# Shaping a nanobody against a halobacterial thioredoxin

Our target was a thioredoxin from Halobacteria, a member of a family of small proteins known for thiol–disulfide exchange.

Target sequence: MSDSQSDSDLADIRAQKRSELKQKLTEDTEDTEDTGDDTTNNEATTAKTPTDPIHITSADEFNAAVTEHDVVLVDFYADWCGPCQMLEPTVKSLAAETAATVLKVDIDQHQSLAQQYQVRGVPTLLLFNDAETVEQIVGVRDESTLRSLIQQYTQ

Starting nanobody: QVQLVETGGGLVQAGGSLRLSCATSGFTSSDYRRGWYRQAPGKERELVASITRGGSTKYADSVKGRFTISRDNAKNTISLEMNSLKPDDTAVYYCNIFIAGEVFRFNWGQGTQVTVSS

Co-folded model of the target and the binder:
């Protein structure tokens, strides 16, 4: 009788969802058969990194992006938020000029993502490396600061 | 610390109406934007309607034309008039306030239950 319904059950569910996402990515990538195994020789082909920010339309799209790309910068924003608008050219430049994939998440449409990552206000940036949050930046920061943070994880 | 208290929830038949109210206390500056969000069982919390101090509004598509948000700055309250209610409107309704600043932080009330029976 020791297994009460608790936070440990939620953690198990979350871990299972991450495993399912990794399986989905694997299924999609093995479609075309080539004869050679040389594609498995760690072809360090950088996945095509989008050069513009991606506007998230679903939690599934968000989860796929943070799993598929090595470094992901996530911009939680609202369209009525002036400081968020001030960040827009900065995150656009980072998407174009760094190896980070940049996602934009509208908190009016995606409250559950904000809650899941304990985002308590806008603007808030999250930096992911290998599908894990490694930095949380609350408020506006200049481009050089954000670029330096990204570079710590893309070298 | 901002405190928000929602009232006006309850049980209503489909096609009926309710009016929610949210009283705000514990802050001394103008807010920027206030709103109503809702969360049905097993679903994400979603925006229902929001309103600025100047009266500009935003509505979710699912409630547009049926719900009306209003504010009374003198009483420091907002209201949500809900008409033509449907079972899909069943949810806990949360009041929220964004106070102006470099970061617009969420400030949530405890919520009020709205149940629409068919």
């Amino acid at each position: 009788m020791s297994d009460s319904q608790s936070d440990s059950d939620l953690a198990d569910i979350r871990a299972q969802k991450r495993s399912e996402l990794k399986q989905k990515l694997t299924e999609d990538t093995e479609d075309t058969e080539d004869t050679g195994d040389d594609t498995t020789n760690n072809e360090a082909t950088t996945a095509k990194t989008p050069t513009d920010p991606i506007h998230i339309t679903s939690a599934d799209e968000f989860n796929a992006a943070v799993t598929e790309h090595d470094v992901v910068l996530v911009d939680f924003y609202a369209d009525w938020c002036g400081p968020c608008q001030m960040l827009e050219p900065t995150v656009k430049s980072l998407a174009a000029e760094t190896a980070a994939t940049v996602l934009k998440v509208d908190i009016d449409q995606h409250q559950s993502l904000a809650q899941q990552y304990q985002v308590r206000g806008v603007p808030t940036l999250l930096l992911f490396n290998d599908a894990e949050t490694v930095e949380q930046i609350v408020g506006v920061r200049d481009e050089s600061t954000l670029r330096s943070l990204i570079q710590q994880y893309t070298q | 610390q901002v405190q928000l208290v929602e009232t006006g929830g309850g049980l209503v038949q489909a096609g009926g109406s309710l009016r929610l109210s949210c009283a705000t206390s514990g802050f001394t500056s103008s807010d920027y934007r206030r709103g109503w969000y809702r969360q049905a069982p097993g679903k994400e919390r979603e925006l229902v309607a929001s309103i600025t101090r100047g009266g500009s509004t935003k509505y979710a598509d699912s409630v547009k034309g049926r719900f009306t948000i209003s504010r009374d700055n003198a009483k420091n309250t907002i209201s949500l008039e809900m008409n033509s209610l449907k079972p899909d409107d069943t949810a806990v309704y949360y009041c929220n306030i964004f106070i102006a600043g470099e970061v617009f932080r969420f400030n949530w009330g405890q919520g009020t239950q709205v149940t629409v029976s068919s």

Numbering runs sequentially along each chain, with no antibody scheme applied. Nothing was tested at the bench: all structures and all effects on binding were predictions from a model.

Let's begin with the site. On the target, it covered the stretch from D79 to P83, including the exposed W80; a loop and helix from I107 to Q115; and the loop from V119 to P123, with V138 nearby.

The starting nanobody surrounded target W80 with Y32 and R33 from CDR1 and F98 and F104 from CDR3. Its F104 and F106 also formed backbone hydrogen bonds with target V122 and R120, respectively. K58 in CDR2 made salt bridges to target D79 and D108, while framework residues met D108, Q111 and S112. Every mutation you'll see was in the nanobody.

## Round 1

We began with R33G+F98S, which ranked far lower than the starting design. Both original side chains had rested against target W80, and without them the model could not place the nanobody reliably. Glycine and serine presumably offered too little surface to that large ring.

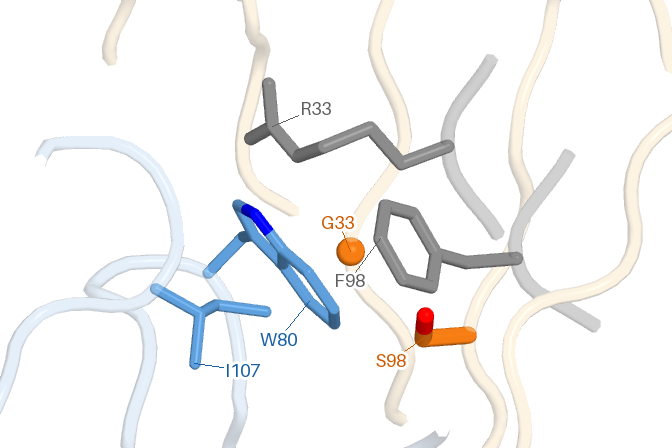
R33G+F98S near target W80 and I107, with old side chains in gray, new ones in orange and target residues in blue. In every panel, a dashed line is a polar contact in that particular model; the text follows the consensus of the predictions, so the two can differ.

## Round 2

F98H, on its own, also scored far below the start. Phenylalanine's packing on target W80 gave way to an uncertain pose. Histidine is smaller and more polar, so simply having a ring here was apparently not enough.

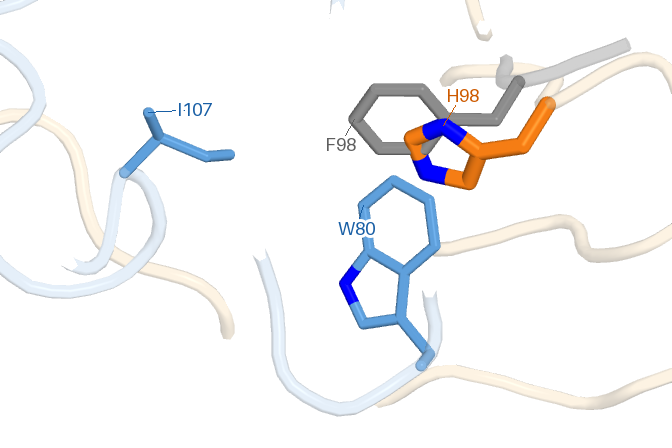
F98H beside target W80 and I107.

## Round 3

With Y32P+F106A, predicted affinity was much lower, and no dependable binding mode emerged. Y32 had touched target W80, and F106 had lain against I107, R120 and G121. Alanine removed a broad hydrophobic surface, while proline may have distorted CDR1; either could have been responsible.

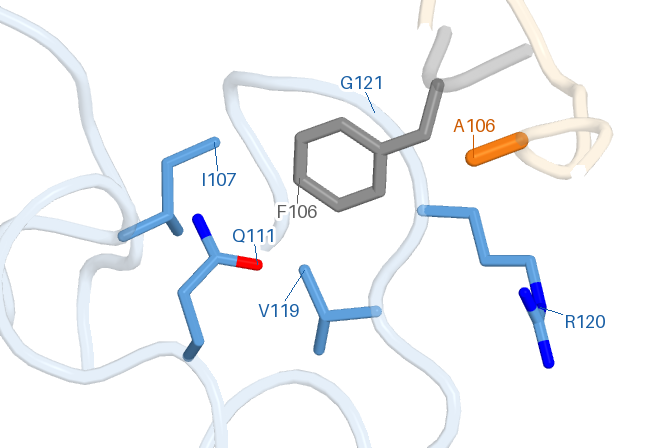
F106A with target I107, Q111 and V119 to G121.

## Round 4

R33L+K58R was far less likely to bind, by the model, which left the complex unresolved. Arginine kept the charge that K58 had offered target D79 and D108, but changed its shape and reach. Leucine shortened and neutralized the side chain facing W80. We couldn't separate these effects.

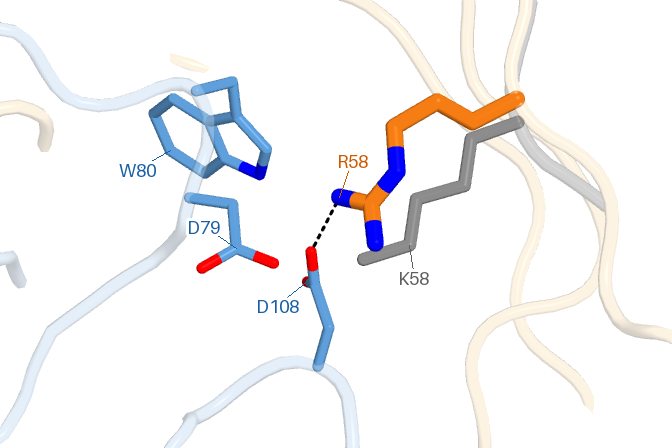
K58R near target D79, W80 and D108.

## Round 5

Next came F98Y+F106L, and the modelled interface deteriorated sharply. One mutation added a hydroxyl beside target W80; the other removed the aromatic ring lying along I107, R120 and G121. With no trustworthy pose, we couldn't tell which mattered.

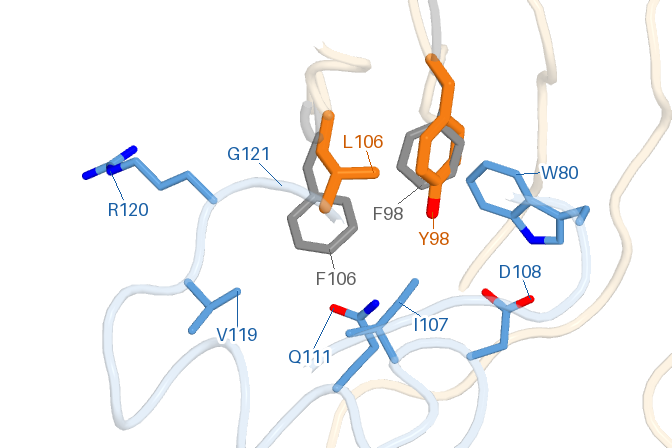
F98Y+F106L laid onto the earlier design's pose, with target W80, I107, R120 and their neighbors.

## Round 6

Y32H+F98G ranked far lower too. Both positions had contacted target W80, and the model no longer settled on an arrangement. Shrinking one ring and deleting the other plausibly left the tryptophan poorly covered.

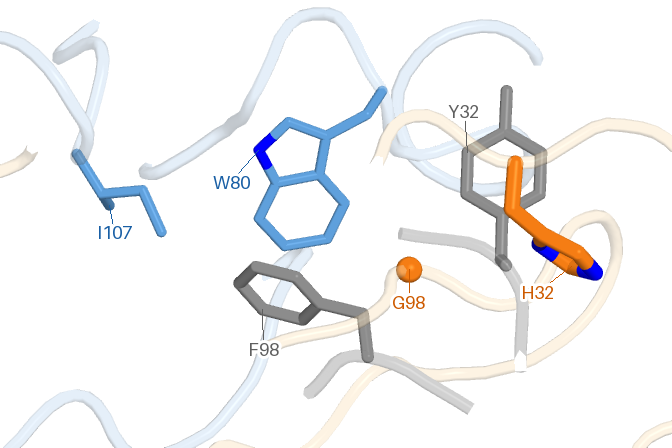
Y32H+F98G near target W80 and I107.

## Round 7

K58R+F104T scored far below the start, again without a credible pose. F104 had covered target W80 and P83, a job for which small, polar threonine seemed ill suited. But K58R might also have disturbed the salt bridges to D79 and D108.

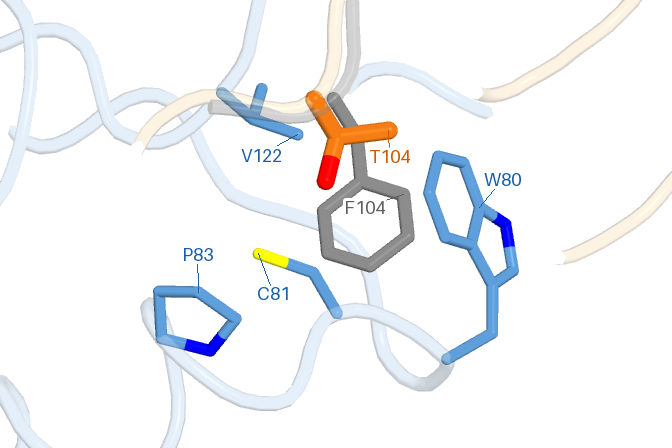
F104T with target W80, C81, P83 and V122.

## Round 8

F104I+R105Y ranked higher than the start and became the best design so far. In CDR3, I104 kept the contact with target W80 and the backbone bond to V122, but packed against C81 in place of P83. Y105, like the arginine before it, only grazed R120, G121 and V138.

Perhaps an aliphatic side chain fitted better beside the cysteine, or perhaps removing a positive charge near target R120 helped. Both mutations were carried forward.

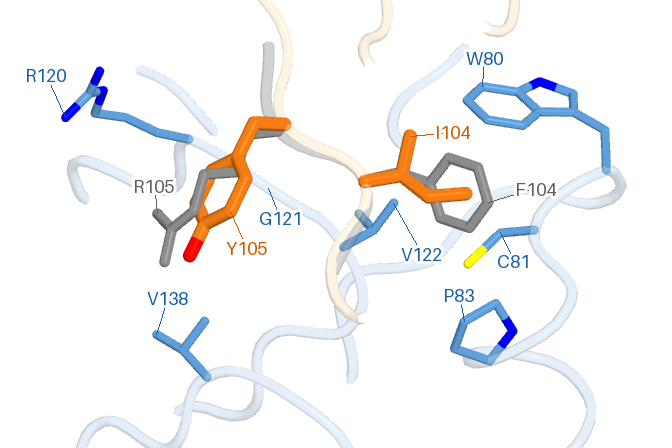
F104I+R105Y with target W80, C81, P83, R120 to V122 and V138.

## Round 9

For G101L+Y105I, predicted affinity was far lower than for the round 8 design, and the placement became unreliable. G101 had only brushed target P83, and Y105 was similarly peripheral, so lost contacts explained little. CDR3 may have needed glycine's flexibility, though that remained a guess.

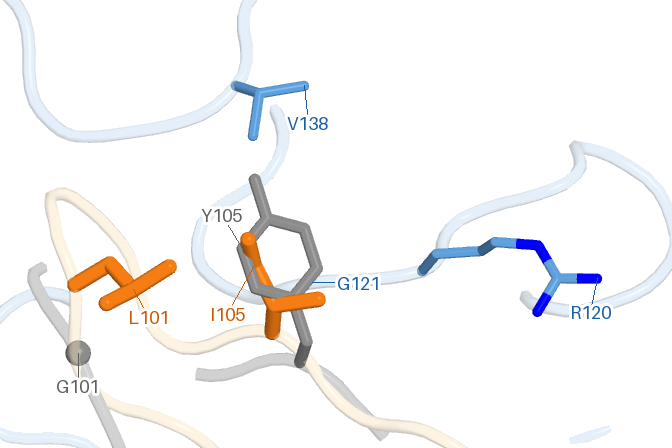
G101L+Y105I with target R120, G121 and V138.

## Round 10

I104V+Y105H scored far below the best design so far. This time we had a pose to inspect. V104 retained target W80 and the backbone bond to V122, but traded C81 for P83, while H105 lost a glancing touch on V138. Valine may have been too short, although such modest shifts hardly accounted for so large a drop.

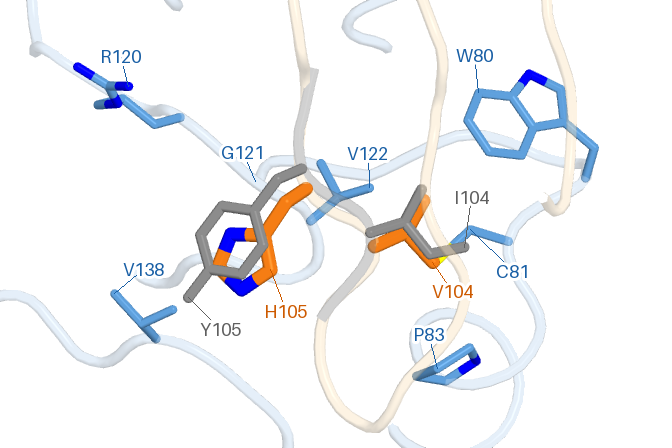
I104V+Y105H with target W80, C81, P83, R120 to V122 and V138.

## Round 11

With I104L alone, the modelled interface improved, giving us a new best design so far. Leucine had the same partners as isoleucine: target W80, C81 and the V122 backbone.

So look at the neighbors. Nanobody Y32 gained a hydrogen bond to the backbone of target G82, Y105 settled against R120, and F106 picked up Q111 while releasing V119. Moving the side chain's branch one carbon outward may have let the surrounding loops sit more comfortably.

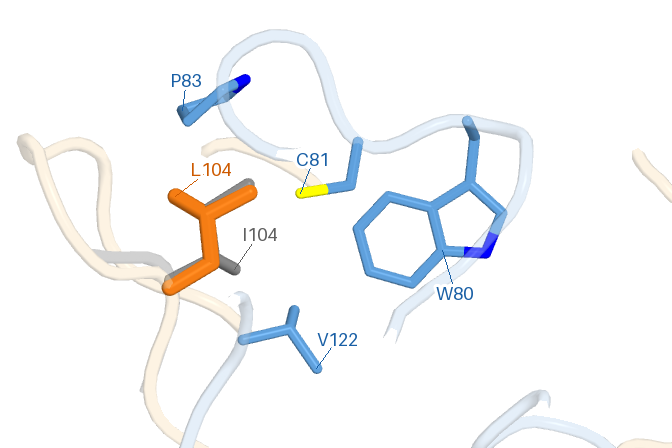
I104L beside target W80, C81, P83 and V122.

## Round 12

K58Y ranked far lower than the round 11 design. Neutral, bulky tyrosine could not reproduce lysine's salt bridges to target D79 and D108, and the model lost its hold on the pose. This lone mutation suggested that the acidic patch needed a positive partner.

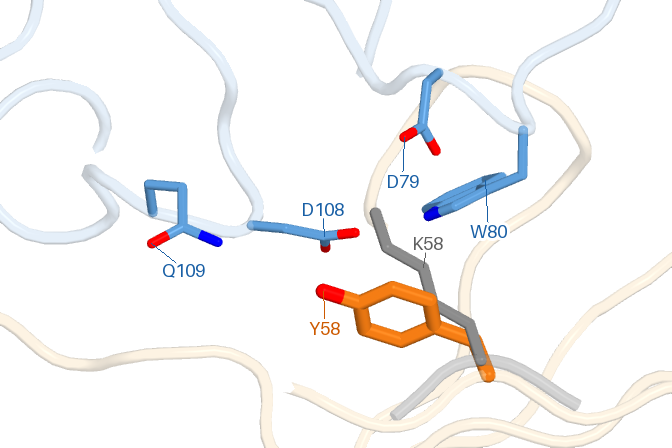
K58Y laid onto the earlier design's pose, near target D79, W80, D108 and Q109.

## Round 13

E102D+L104F was less likely to bind, by the model, than the best design so far. At CDR3 position 102, either acid barely reached the target around P83 and P123. F104 kept leucine's contacts and added P83, yet nanobody Y32 lost its bond to target G82, and Y37 stopped packing on D108. The larger ring may have nudged its neighbors aside.

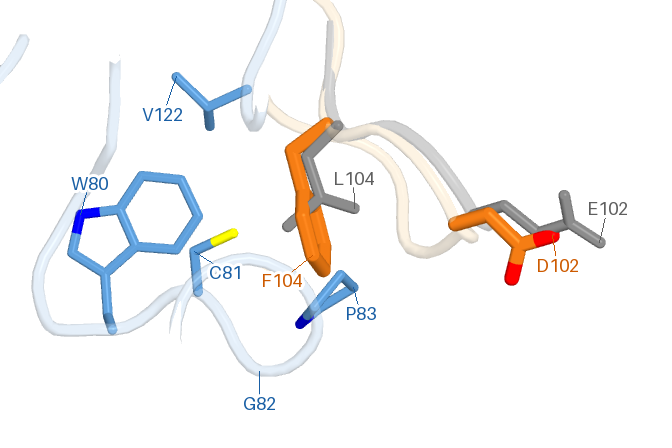
E102D+L104F with target W80 to P83 and V122.

## Round 14

Y32G+R33K scored far below the best design so far, with no convincing complex. By now, Y32 both packed on target W80 and hydrogen-bonded to the backbone of W80 and G82. Glycine had no side chain for either task, and lysine lacked the flat guanidinium group with which R33 might have covered W80.

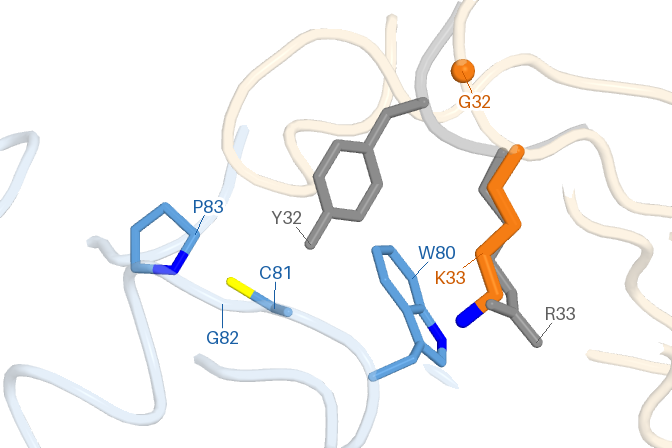
Y32G+R33K laid onto the earlier design's pose, with target W80 to P83.

## Round 15

With S30N+L104F, predicted affinity was lower than for the round 11 design. CDR1 position 30 made no lasting target contact as either residue. Once again, F104 added target P83 while nanobody Y32 lost its bond to G82. That repetition pointed toward phenylalanine as the likely cause.

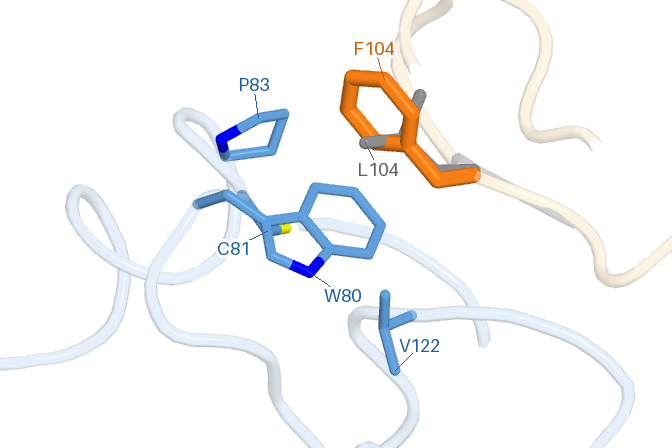
L104F beside target W80, C81, P83 and V122.

## Round 16

Y32N+F98R made the modelled interface deteriorate severely, leaving the nanobody's position in doubt. Two aromatic partners of target W80 had become polar or charged, and asparagine was probably too short to maintain tyrosine's hydrogen bonds.

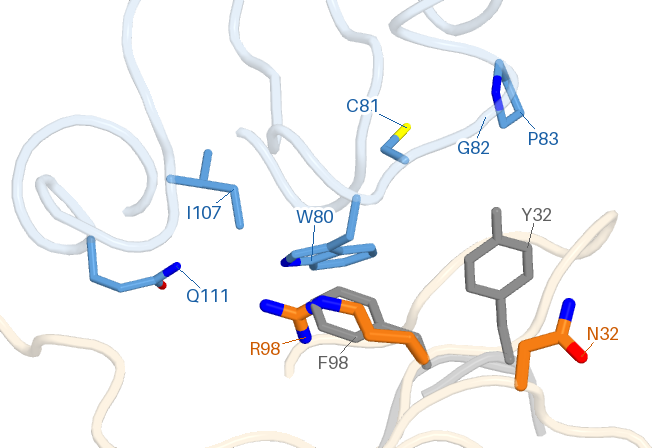
Y32N+F98R laid onto the earlier design's pose, with target W80 to P83, I107 and Q111.

## Round 17

S30N+F98Y ranked higher and replaced the round 11 design as the best so far. N30 still had no steady target partner. Y98 packed on target W80 as phenylalanine had, and nanobody F106 gained contact with V122.

Tyrosine preserved the six-membered ring, which may explain why it was tolerated, but neither mutation could claim the gain alone. Recall that F98Y also appeared in round 5. F106L now looked the likelier problem there, although the background had changed.

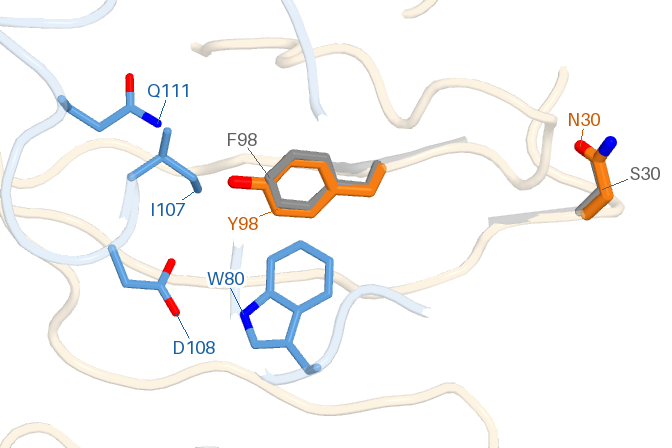
S30N+F98Y with target W80, I107, D108 and Q111.

## Round 18

K58N+L104F scored far below the round 17 design. N58 made no stable contact, forfeiting the salt bridges to target D79 and D108, and F104 again added P83. Nanobody Y98 gained packing on I107, but Y32 lost its bonds to the W80 and G82 backbone, and E44 lost its bond to S112. The drop exceeded those in rounds 13 and 15, suggesting an extra cost from losing lysine.

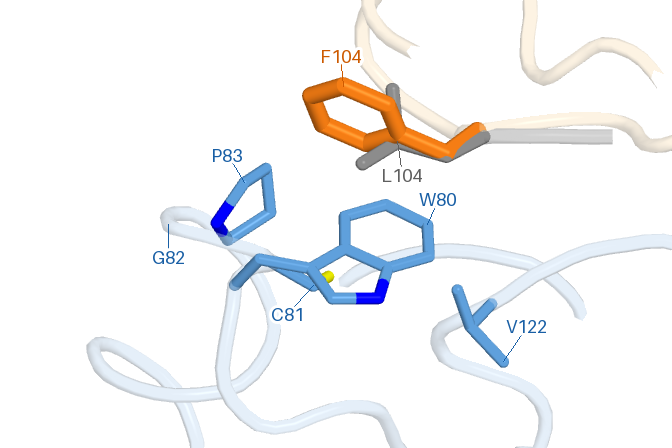
L104F with target W80 to P83 and V122.

## The design, and what this target wants

The best design overall came from round 17. It carried S30N+F98Y+F104L+R105Y, ranked far higher than the start, and had a confidently predicted interface.

Final nanobody: QVQLVETGGGLVQAGGSLRLSCATSGFTSNDYRRGWYRQAPGKERELVASITRGGSTKYADSVKGRFTISRDNAKNTISLEMNSLKPDDTAVYYCNIYIAGEVLYFNWGQGTQVTVSS

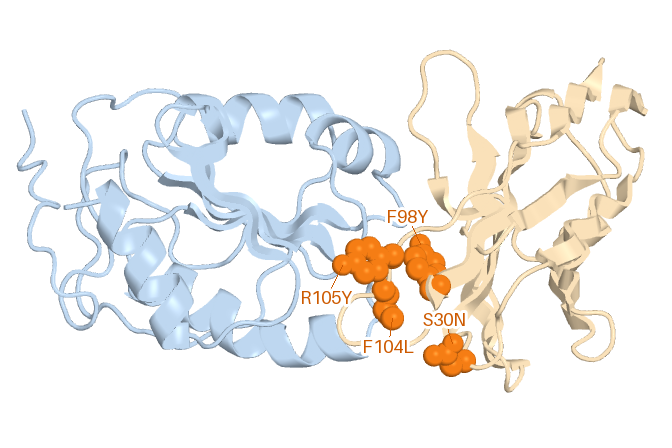
The whole final complex, with the target in pale blue, the nanobody in pale orange and the side chains that differ from the start as orange spheres.

So what should you take away? The predictions favored enclosing target W80 with large side chains: phenylalanine or tyrosine at nanobody position 98, R33 alongside, and Y32, which also bonded to the target backbone. At 104, beside W80 and C81, they favored leucine over isoleucine and, less directly, over phenylalanine.

They also favored keeping K58 against target D79 and D108, and F106 along I107 and R120 to V122, with the CDR3 backbone bonds intact. Nanobody Y105 leaned on R120 and V103 on G121 and V138. Framework residues Y37, E44, R45, L47 and W108 met the target between D108 and L113, though none was varied.

By the model, the clearest things to avoid were histidine at 98 and an uncharged replacement for K58. Designs that stripped bulk from 32, 98 or 106, put valine or threonine at 104, or replaced R33 or G101 also ranked far lower, but those mutations always came in pairs, so their individual costs remained uncertain.